The binder covers the face of a β-sheet, and the loops beside it, on a DUF7480 domain-containing protein from an unclassified Pseudomonas. This surface mixes small and aromatic hydrophobic side chains with asparagines, a glutamate and several arginines.

Target sequence: MMNKPLVLAAVILVGGCHGGAHAPQAYRAQVAAENGQLCVTLPDTRPGEYLRSLNIEDATTPRQGRVLGYPWQPGQYQPAAAGQCLPLLGYGFEAGHRYNLAVTVAVPDAQAGNGIGSGRFFSASFTLQGQPGAWQVVGEGR

Starting 82-residue minibinder: DDEEKFQKKIEKFYKIAKKVAKYLKKNNPDEEELLKLKEKFEKKAYEEIIEEDEDEDEKQRLKLFFKFQLRFEYIQELKKQQ

This is the structural model for those sequences.
Amino acid sequence: MMNKPLVLAAVILVGGCHGGAHAPQAYRAQVAAENGQLCVTLPDTRPGEYLRSLNIEDATTPRQGRVLGYPWQPGQYQPAAAGQCLPLLGYGFEAGHRYNLAVTVAVPDAQAGNGIGSGRFFSASFTLQGQPGAWQVVGEGR
Amino acid sequence: DDEEKFQKKIEKFYKIAKKVAKYLKKNNPDEEELLKLKEKFEKKAYEEIIEEDEDEDEKQRLKLFFKFQLRFEYIQELKKQQ
């Protein structure tokens, strides 16, 4: 009989040292204004992937970034649907500011994992003009 | 393969982010010094890993990855306090 504790320990050890051997895959998120609303989309997703985190940095005021968490509990996971506008979790965007943004997706795991730094990573840089309800996205890709 | 080269650079940034985050935690800088150190390490990491002739879209993805991964790793180091 295969010894599950030994296999699990090997997986846990790799997972515990995971940051040294397994880097996340990095992709581009897409950012646009649709009907005046800021819309961030992922170009693709995989079955069982859910939104994990939203990281936003105001590059005009570079003192801090925000890490915002999507619900990460059974029954509340937010599906990572490709091409659909993501919830932006109430972040207060300001006209004329440039932003760096990253979204991570992950497959829920019963093991206590770090989650935020693993899975798939999608990023974008853009400048926002206009006002809430009438946003324009400019400067994407410079 | 271009995709494999790109992913290798991501792996290098991932490892560097972990090392720099540990250094920043141990150095325990205030907010102003933290931002200066982050910029210094970002510049050094970009110069070390990103090639001048790379596609601008790839450069942006690499830079943003390191920036956010370093922030993530630093937050994790802060959480290890007890």
């Amino acid at each position: 009989m295969m010894n599950k504790p030994l296999v699990l320990a090997a997986v846990i050890l790799v997972g515990g040292c995971h940051g040294g051997a397994h880097a996340p895959q990095a992709y581009r998120a897409q950012v646009a204004a649709e009907n005046g609303q800021l819309c961030v989309t992922l170009p693709d997703t995989r079955p069982g992937e859910y939104l994990r985190s939203l990281n936003i940095e105001d590059a005009t005021t570079p003192r801090q970034g925000r890490v915002l968490g999507y619900p990460w509990q059974p029954g509340q996971y937010q599906p990572a649907a490709a091409g659909q506008c993501l919830p932006l979790l109430g972040y207060g965007f300001e006209a004329g500011h440039r932003y760096n943004l990253a979204v991570t997706v992950a497959v829920p795991d019963a093991q206590a994992g770090n989650g935020i730094g693993s899975g798939r990573f999608f990023s974008a840089s853009f400048t926002l003009q206009g006002q809430p309800g009438a946003w324009q996205v400019v400067g994407e890709g410079r | 393969d271009d995709e494999e080269k790109f992913q290798k650079k991501i792996e290098k940034f991932y490892k560097i982010a972990k090392k720099v985050a540990k250094y920043l935690k141990k150095n325990n800088p205030d907010e102003e010094e933290l931002l200066k150190l982050k910029e210094k390490f970002e510049k050094k990491a970009y110069e070390e890993i990103i090639e001048e002739d790379e596609d601008e879209d790839e450069k942006q993805r690499l830079k943003l990855f390191f920036k956010f991964q370093l922030r993530f790793e630093y937050i994790q180091e802060l959480k290890k306090q007890q």

Binder helix 3 lies across the sheet, while helix 1 follows target residues H22 to A26. None of these binders has been made or assayed, so structures and binding effects alike are predictions. Each variant is built on the incumbent, the best design so far, and compared with it.

## Variant 1: R61V, K67Y

In helix 3, R61 hydrogen-bonds to the target's A26 backbone and lies against Y27 and R28, while K67 pairs with target E57. Think of these substitutions as neutral for predicted binding; the incumbent stays. The binder shifts, but V61 keeps the same neighbours and Y67 hydrogen-bonds to target E57, which may compensate for the lost bonds.

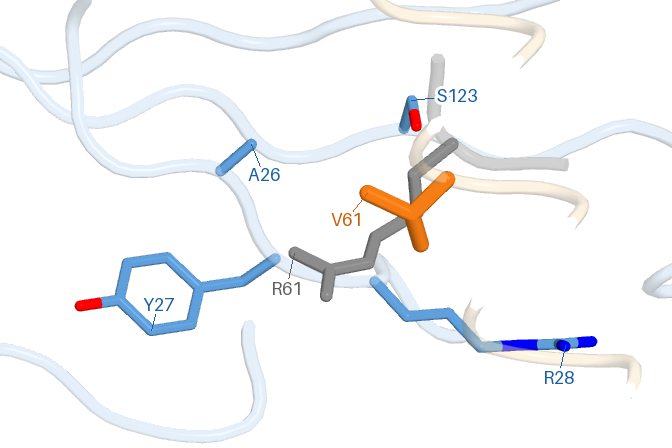
R61V beside target A26, Y27 and R28, with the old side chain gray, the new one orange and target residues blue. Dashes in these pictures mark polar contacts in a single prediction; a bond that most other predictions lack is treated as absent in the text.

## Variant 2: K15V, F72N

K15 in helix 1 grazes target G20, and F72 in helix 3 rests on target I116. Predicted binding improves, and this becomes the incumbent. V15 meets target G15 and H18, while N72 keeps the I116 contact and hydrogen-bonds to target N55. Either gain could be responsible.

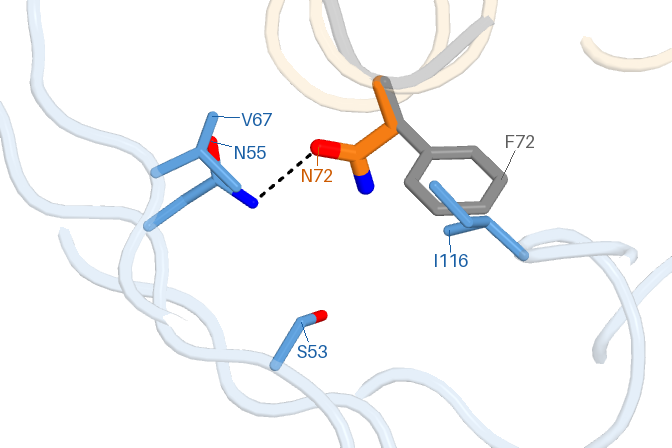
F72N near target N55 and I116, with the old binder overlaid on the new pose.

## Variant 3: Q60H, R61Q, R71L

Along helix 3, Q60 bonds to target N100 and R61 to the target's A26 backbone, while R71 pairs with target E57 and covers G65 and V67. Under these substitutions, predicted affinity drops sharply. The binder sits differently: H60 bonds to target S125, Q61 makes only glancing contact and L71 disengages. Losing the arginines' interactions is a plausible cause.

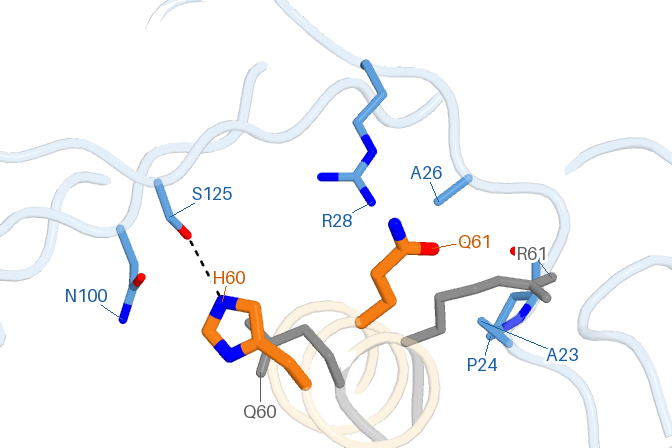
R61Q and Q60H near target A26, R28, N100 and S125, with the old binder overlaid on the new pose.

## Variant 4: Y14H, F68N

Y14 in helix 1 touches target A23 and P24; F68 in helix 3 nestles among target N55, E57, N100, L101, A102 and F121. Carrying both substitutions, the modelled complex appears less stable. In a shifted pose, H14 bonds to the target's A21 backbone and N68 to target T104, but of the ring's partners only F121 remains. The new bonds probably cannot repay that packing.

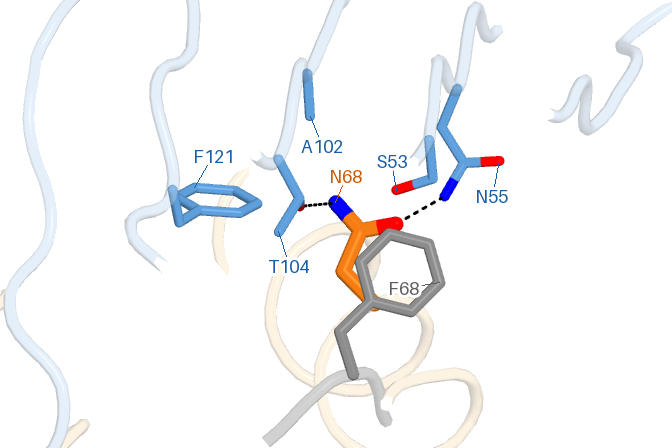
F68N near target T104 and F121, with the old binder overlaid on the new pose.

## Variant 5: Q69I

Q69 in helix 3 only brushes target P24 and I116. With Q69I, predicted binding deteriorates greatly. I69 still brushes target P24, but N72 loses its bond to target N55, and F6 and K67 lose packing. The damage may be indirect, since this position's own contacts do not explain it.

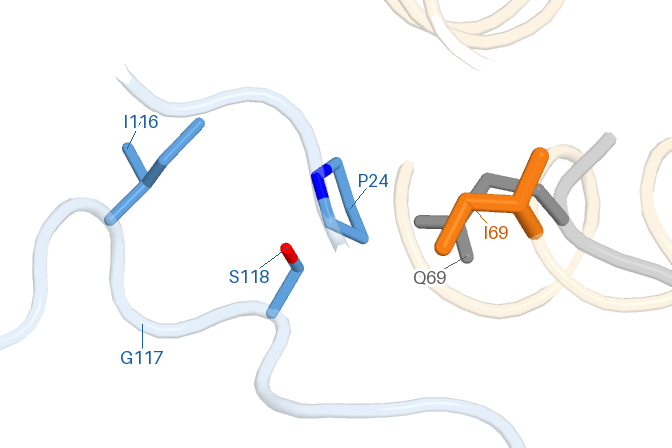
Q69I near target P24, I116 and G117.

## Variant 6: N27M, R61F

Consider N27M, in helix 1 away from the interface, with R61F, which replaces the arginine bonded to target A26. Predicted affinity is greatly lowered. M27 stays unengaged and F61 lies along target A26 to R28, while Q7 loses its bond to target A26 and D57 its salt bridge to target R28. The rigid ring may disturb its neighbours, though M27 could contribute.

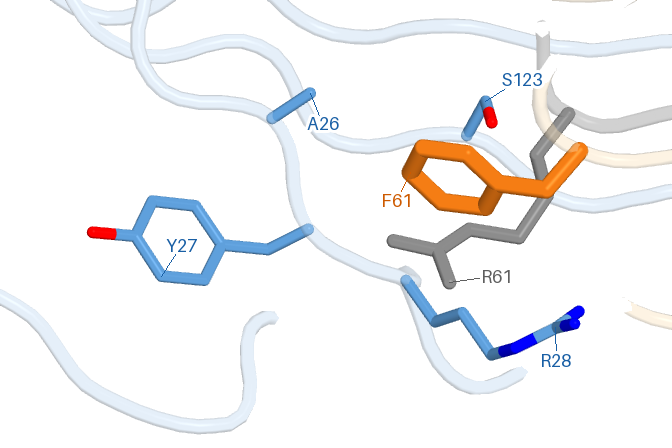
R61F beside target A26, Y27 and R28.

## Variant 7: F65Y

F65 in helix 3 contacts target P24 and F121. Think of F65Y as a predicted upgrade, and it is carried forward. Y65 retains target F121, Q69 now bonds to the target's G117 backbone, and K44 reaches target L8. The hydroxyl shows no bond to the target, so it may help by subtly reseating the binder.

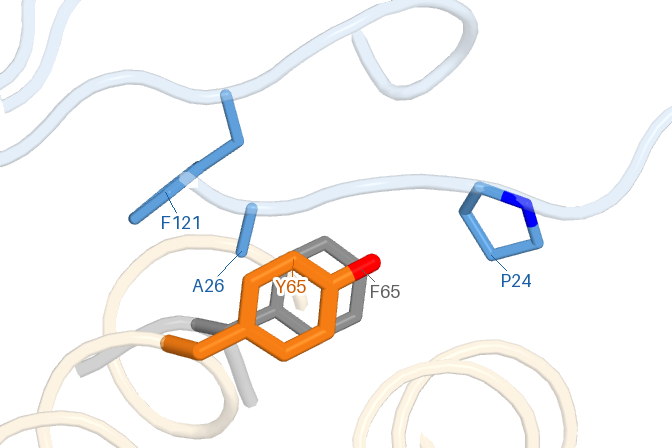
F65Y near target P24, A26 and F121.

## Variant 8: F68A, I75L

F68 fills its site on the sheet, and I75, further along helix 3, touches target V67 and I116. Predicted binding deteriorates severely after these substitutions. A68 reaches only target F121, L75 loses contact, and the shifted binder gives up packing on target helix residues V7, L8 and I12. Alanine probably leaves the aromatic site underfilled.

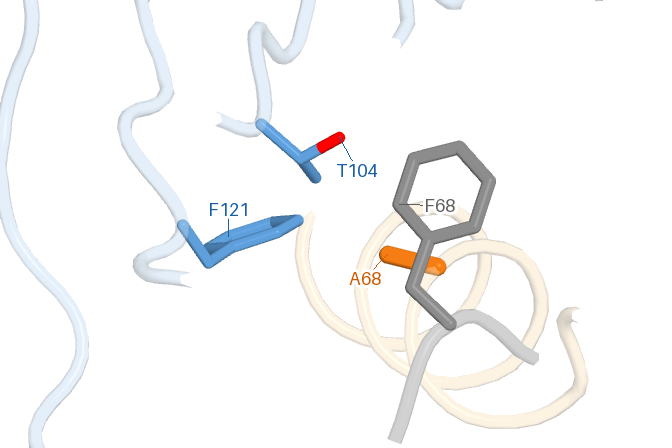
F68A near target T104 and F121, with the old binder overlaid on the new pose.

## Variant 9: R71P

R71 pairs with target E57 and lies over G65 and V67. Under R71P, expected affinity falls steeply. Proline keeps none of these contacts, and the binder moves. Lacking a backbone NH, it probably also strains helix 3.

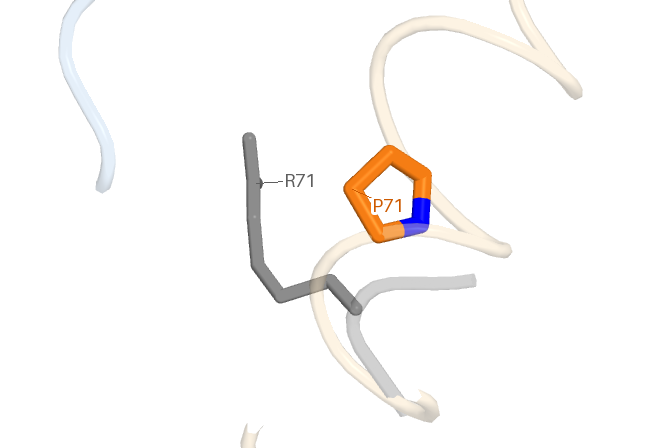
R71P, with the old binder overlaid on the new pose and no target residue near enough to draw.

## Variant 10: Q7V

Q7 in helix 1 touches target Q25 and hydrogen-bonds to the A26 backbone. Carrying Q7V, the modelled complex appears far less stable. V7 merely skims target Q25, and its short, nonpolar side chain cannot make that bond, which likely loosens helix 1.

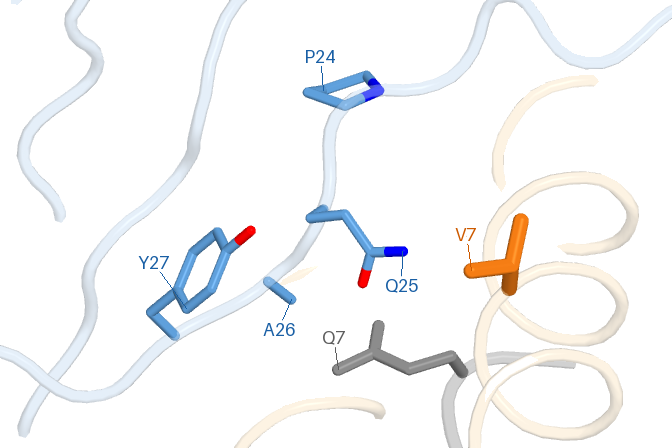
Q7V beside target Q25 and A26.

## Variant 11: I16Y, L64H

I16 in helix 1 grazes target I12, and L64 in helix 3 rests on target N100. With this pair, predicted binding deteriorates. Y16 finds no partner, while H64 bonds to target N55 and touches much of the site used by F68. The binder shifts and loses contacts with the target helix, perhaps outweighing the local gain.

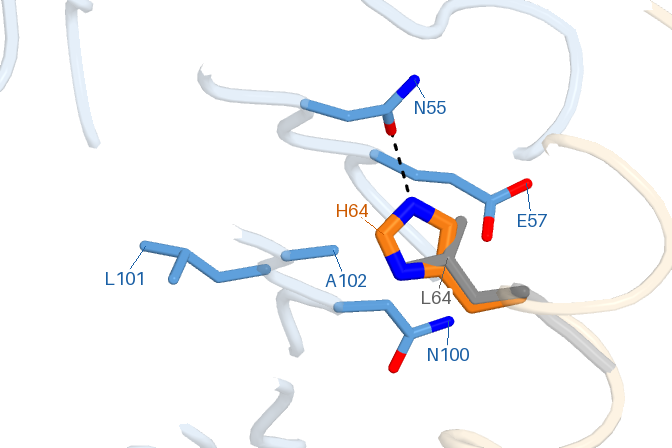
L64H near target N55, E57 and N100, with the old binder overlaid on the new pose.

## Variant 12: Y65F, R71P

Consider reverting Y65, which sits on target F121, while proline replaces R71, the partner of target E57. Predicted affinity is much lower. F65 regains target P24, but P71 is disengaged, and the bonds to target G117 and N55 disappear. Proline is the likely main cause, given its effect alone.

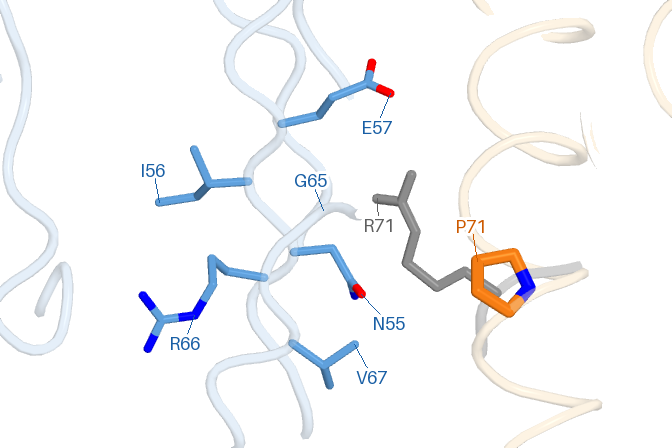
R71P near target E57, G65 and V67.

## Variant 13: E11I, K44F

E11 in helix 1 touches target P24, and K44 in helix 2 lies against target L8 and I12. Think of this pair as a large predicted downgrade. Both swap charge for hydrophobicity, but the binder cannot be placed reliably, so contacts offer no explanation.

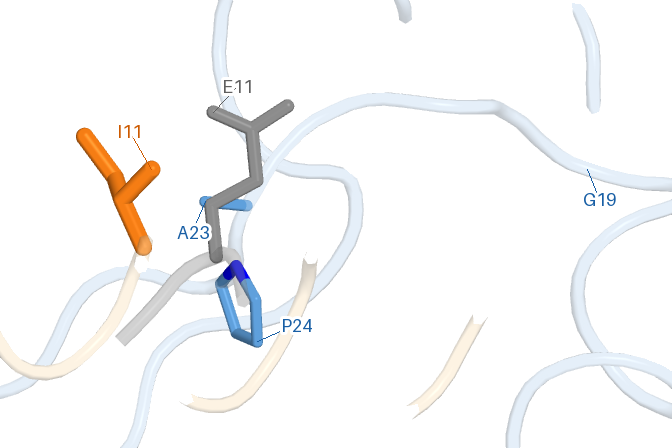
E11I with target G19, A23 and P24.

## Variant 14: Y14Q, R61E

Y14 touches target P24, and R61 lies against the similarly charged target R28. Predicted binding remains comparable, and the incumbent stays. Q14 keeps its contact and E61 forms a salt bridge with target R28, but D57 loses its own. One ion pair seemingly replaces another.

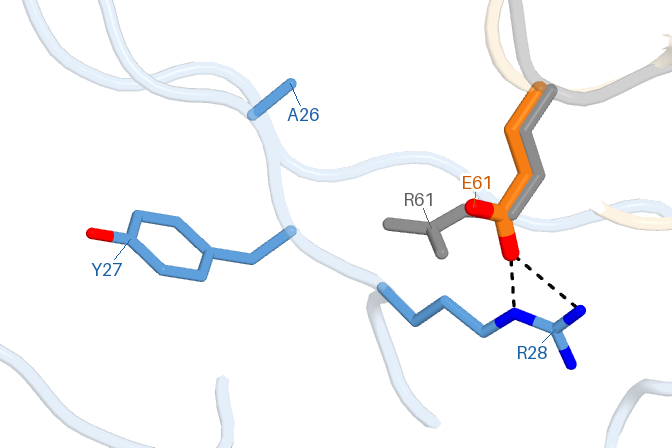
R61E beside target A26, Y27 and R28.

## Variant 15: Y14G, F68Y, K79Q

Y14 rests on target P24, F68 occupies the sheet, and K79, late in helix 3, brushes target I116. Under these substitutions, computed affinity plunges. G14 and Q79 make no lasting contact. Y68 keeps most of its packing and bonds to target E57 and the N100 backbone, but R71 loses its salt bridge. The hydroxyl may compete for target E57, and glycine may weaken helix 1.

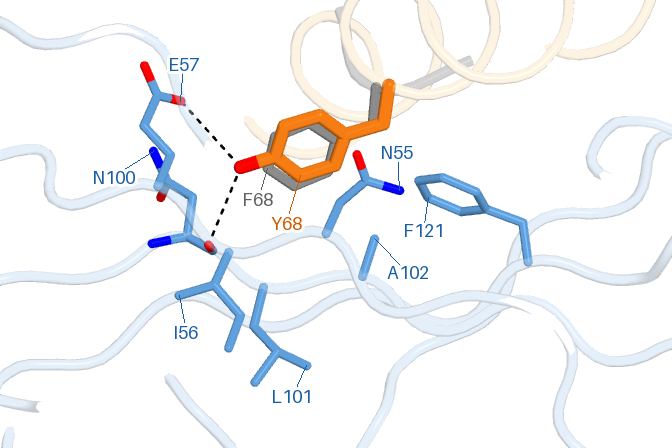
F68Y among target N55, E57, N100 and F121.

## Variant 16: K79M

K79 has only a glancing contact with target I116. Carrying K79M, the modelled complex appears as stable as the incumbent, which is retained. M79 does not engage the target, suggesting that this peripheral position contributes little.

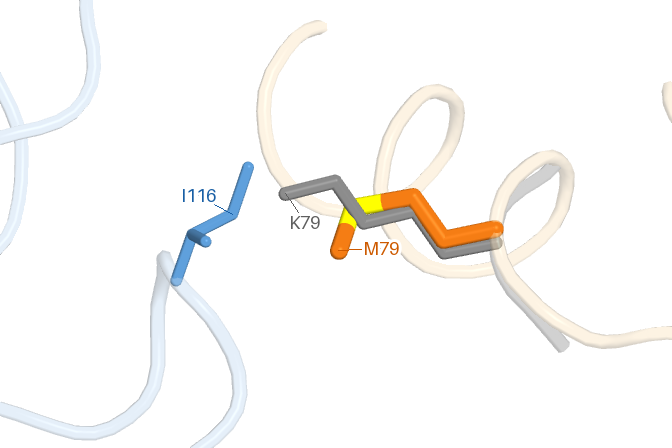
K79M near target I116.

## Variant 17: F41L, D55S, Y65F

F41 in helix 2 touches target L8, D55 sits in a loop without a target partner, and Y65 contacts target F121. With these three substitutions, predicted binding deteriorates. L41 keeps its contact, S55 stays free and F65 regains target P24. Q69 again loses its bond to target G117, so the reversion may undo the tyrosine's benefit.

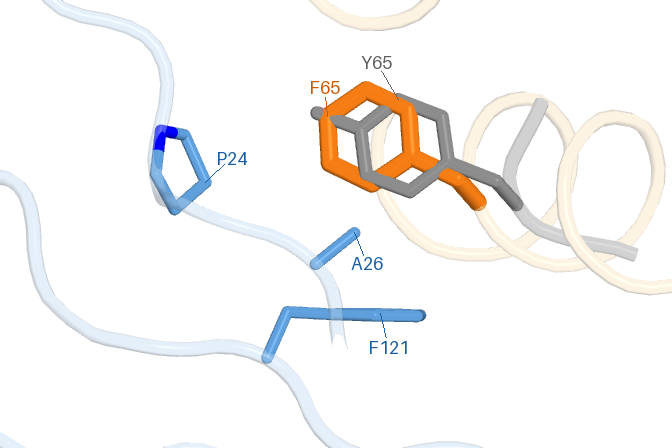
Y65F near target P24, A26 and F121.

## Variant 18: K44F, F68Q

Consider replacing K44, against target L8 and I12, together with F68 on the sheet. Predicted affinity is sharply lowered. The binder shifts, F44 disengages, and Q68 bonds to target S53 and T104 while packing only against N55 and F121. Polar bonds again seem a poor exchange for the ring, although K44F may share the blame.

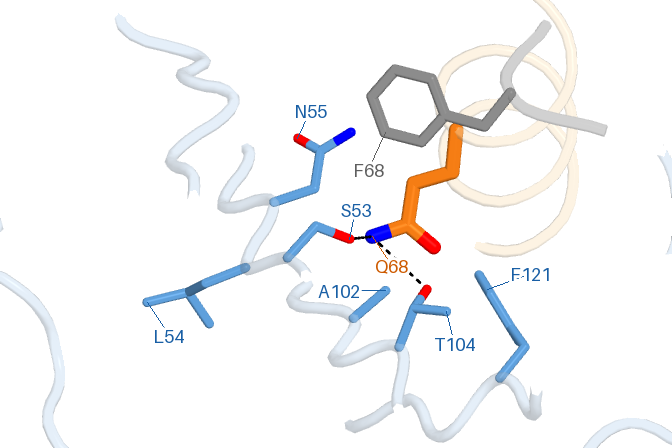
F68Q near target S53, N55, T104 and F121, with the old binder overlaid on the new pose.

## Variant 19: L35E, Q60H, Q76E

L35 in helix 2 touches target Q64, Q60 now has no steady partner, and Q76 in helix 3 meets target G115 and bonds to the I116 backbone. Think of this set as a predicted upgrade, making it the incumbent. E35 leaves the interface, H60 bonds to target N100 and S125 and touches R142, and E76 forms a salt bridge with target R52. These polar anchors near both ends of helix 3 plausibly help, though neither is tested alone.

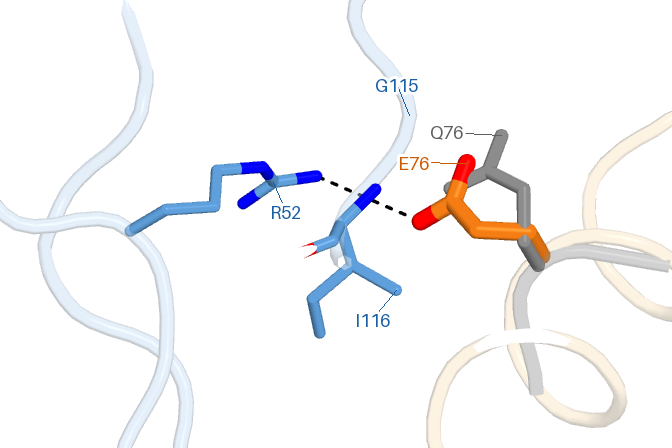
Q76E beside target R52, G115 and I116.

## What this target wants

The best design carries K15V, L35E, Q60H, F65Y, F72N and Q76E, and is predicted to bind far better than the start.

Final sequence: DDEEKFQKKIEKFYVIAKKVAKYLKKNNPDEEELEKLKEKFEKKAYEEIIEEDEDEDEKHRLKLYFKFQLRNEYIEELKKQQ

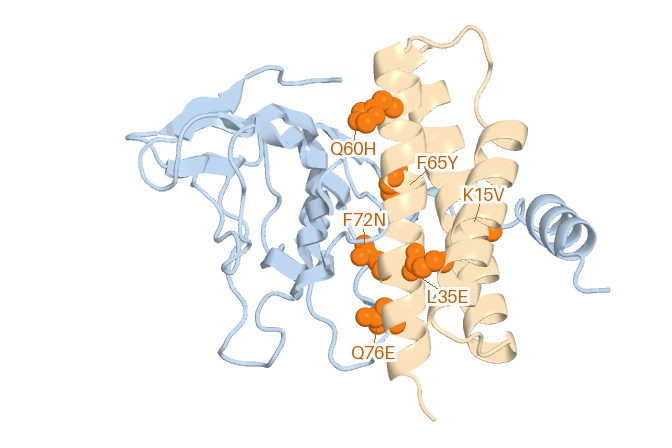
The final complex, with the target pale blue, the binder pale orange and side chains that differ from the start as orange spheres.

The predictions favor an interface carried by binder helix 3, with phenylalanine at 68 on the sheet, arginine at 71 paired with target E57, and tyrosine at 65 against target F121. Single substitutions also support glutamine at binder positions 7 and 69. Evidence from combined substitutions favors a small hydrophobe at 15, hydrogen-bonding side chains at 60 and 72, and an acid at 76 facing target R52.

Binder position 79 tolerates methionine, and 61 accepts valine or glutamate in the combinations tried. The predictions argue against proline at 71, valine at 7 and isoleucine at 69, and suggest avoiding small or polar replacements at 68, even when they offer new hydrogen bonds.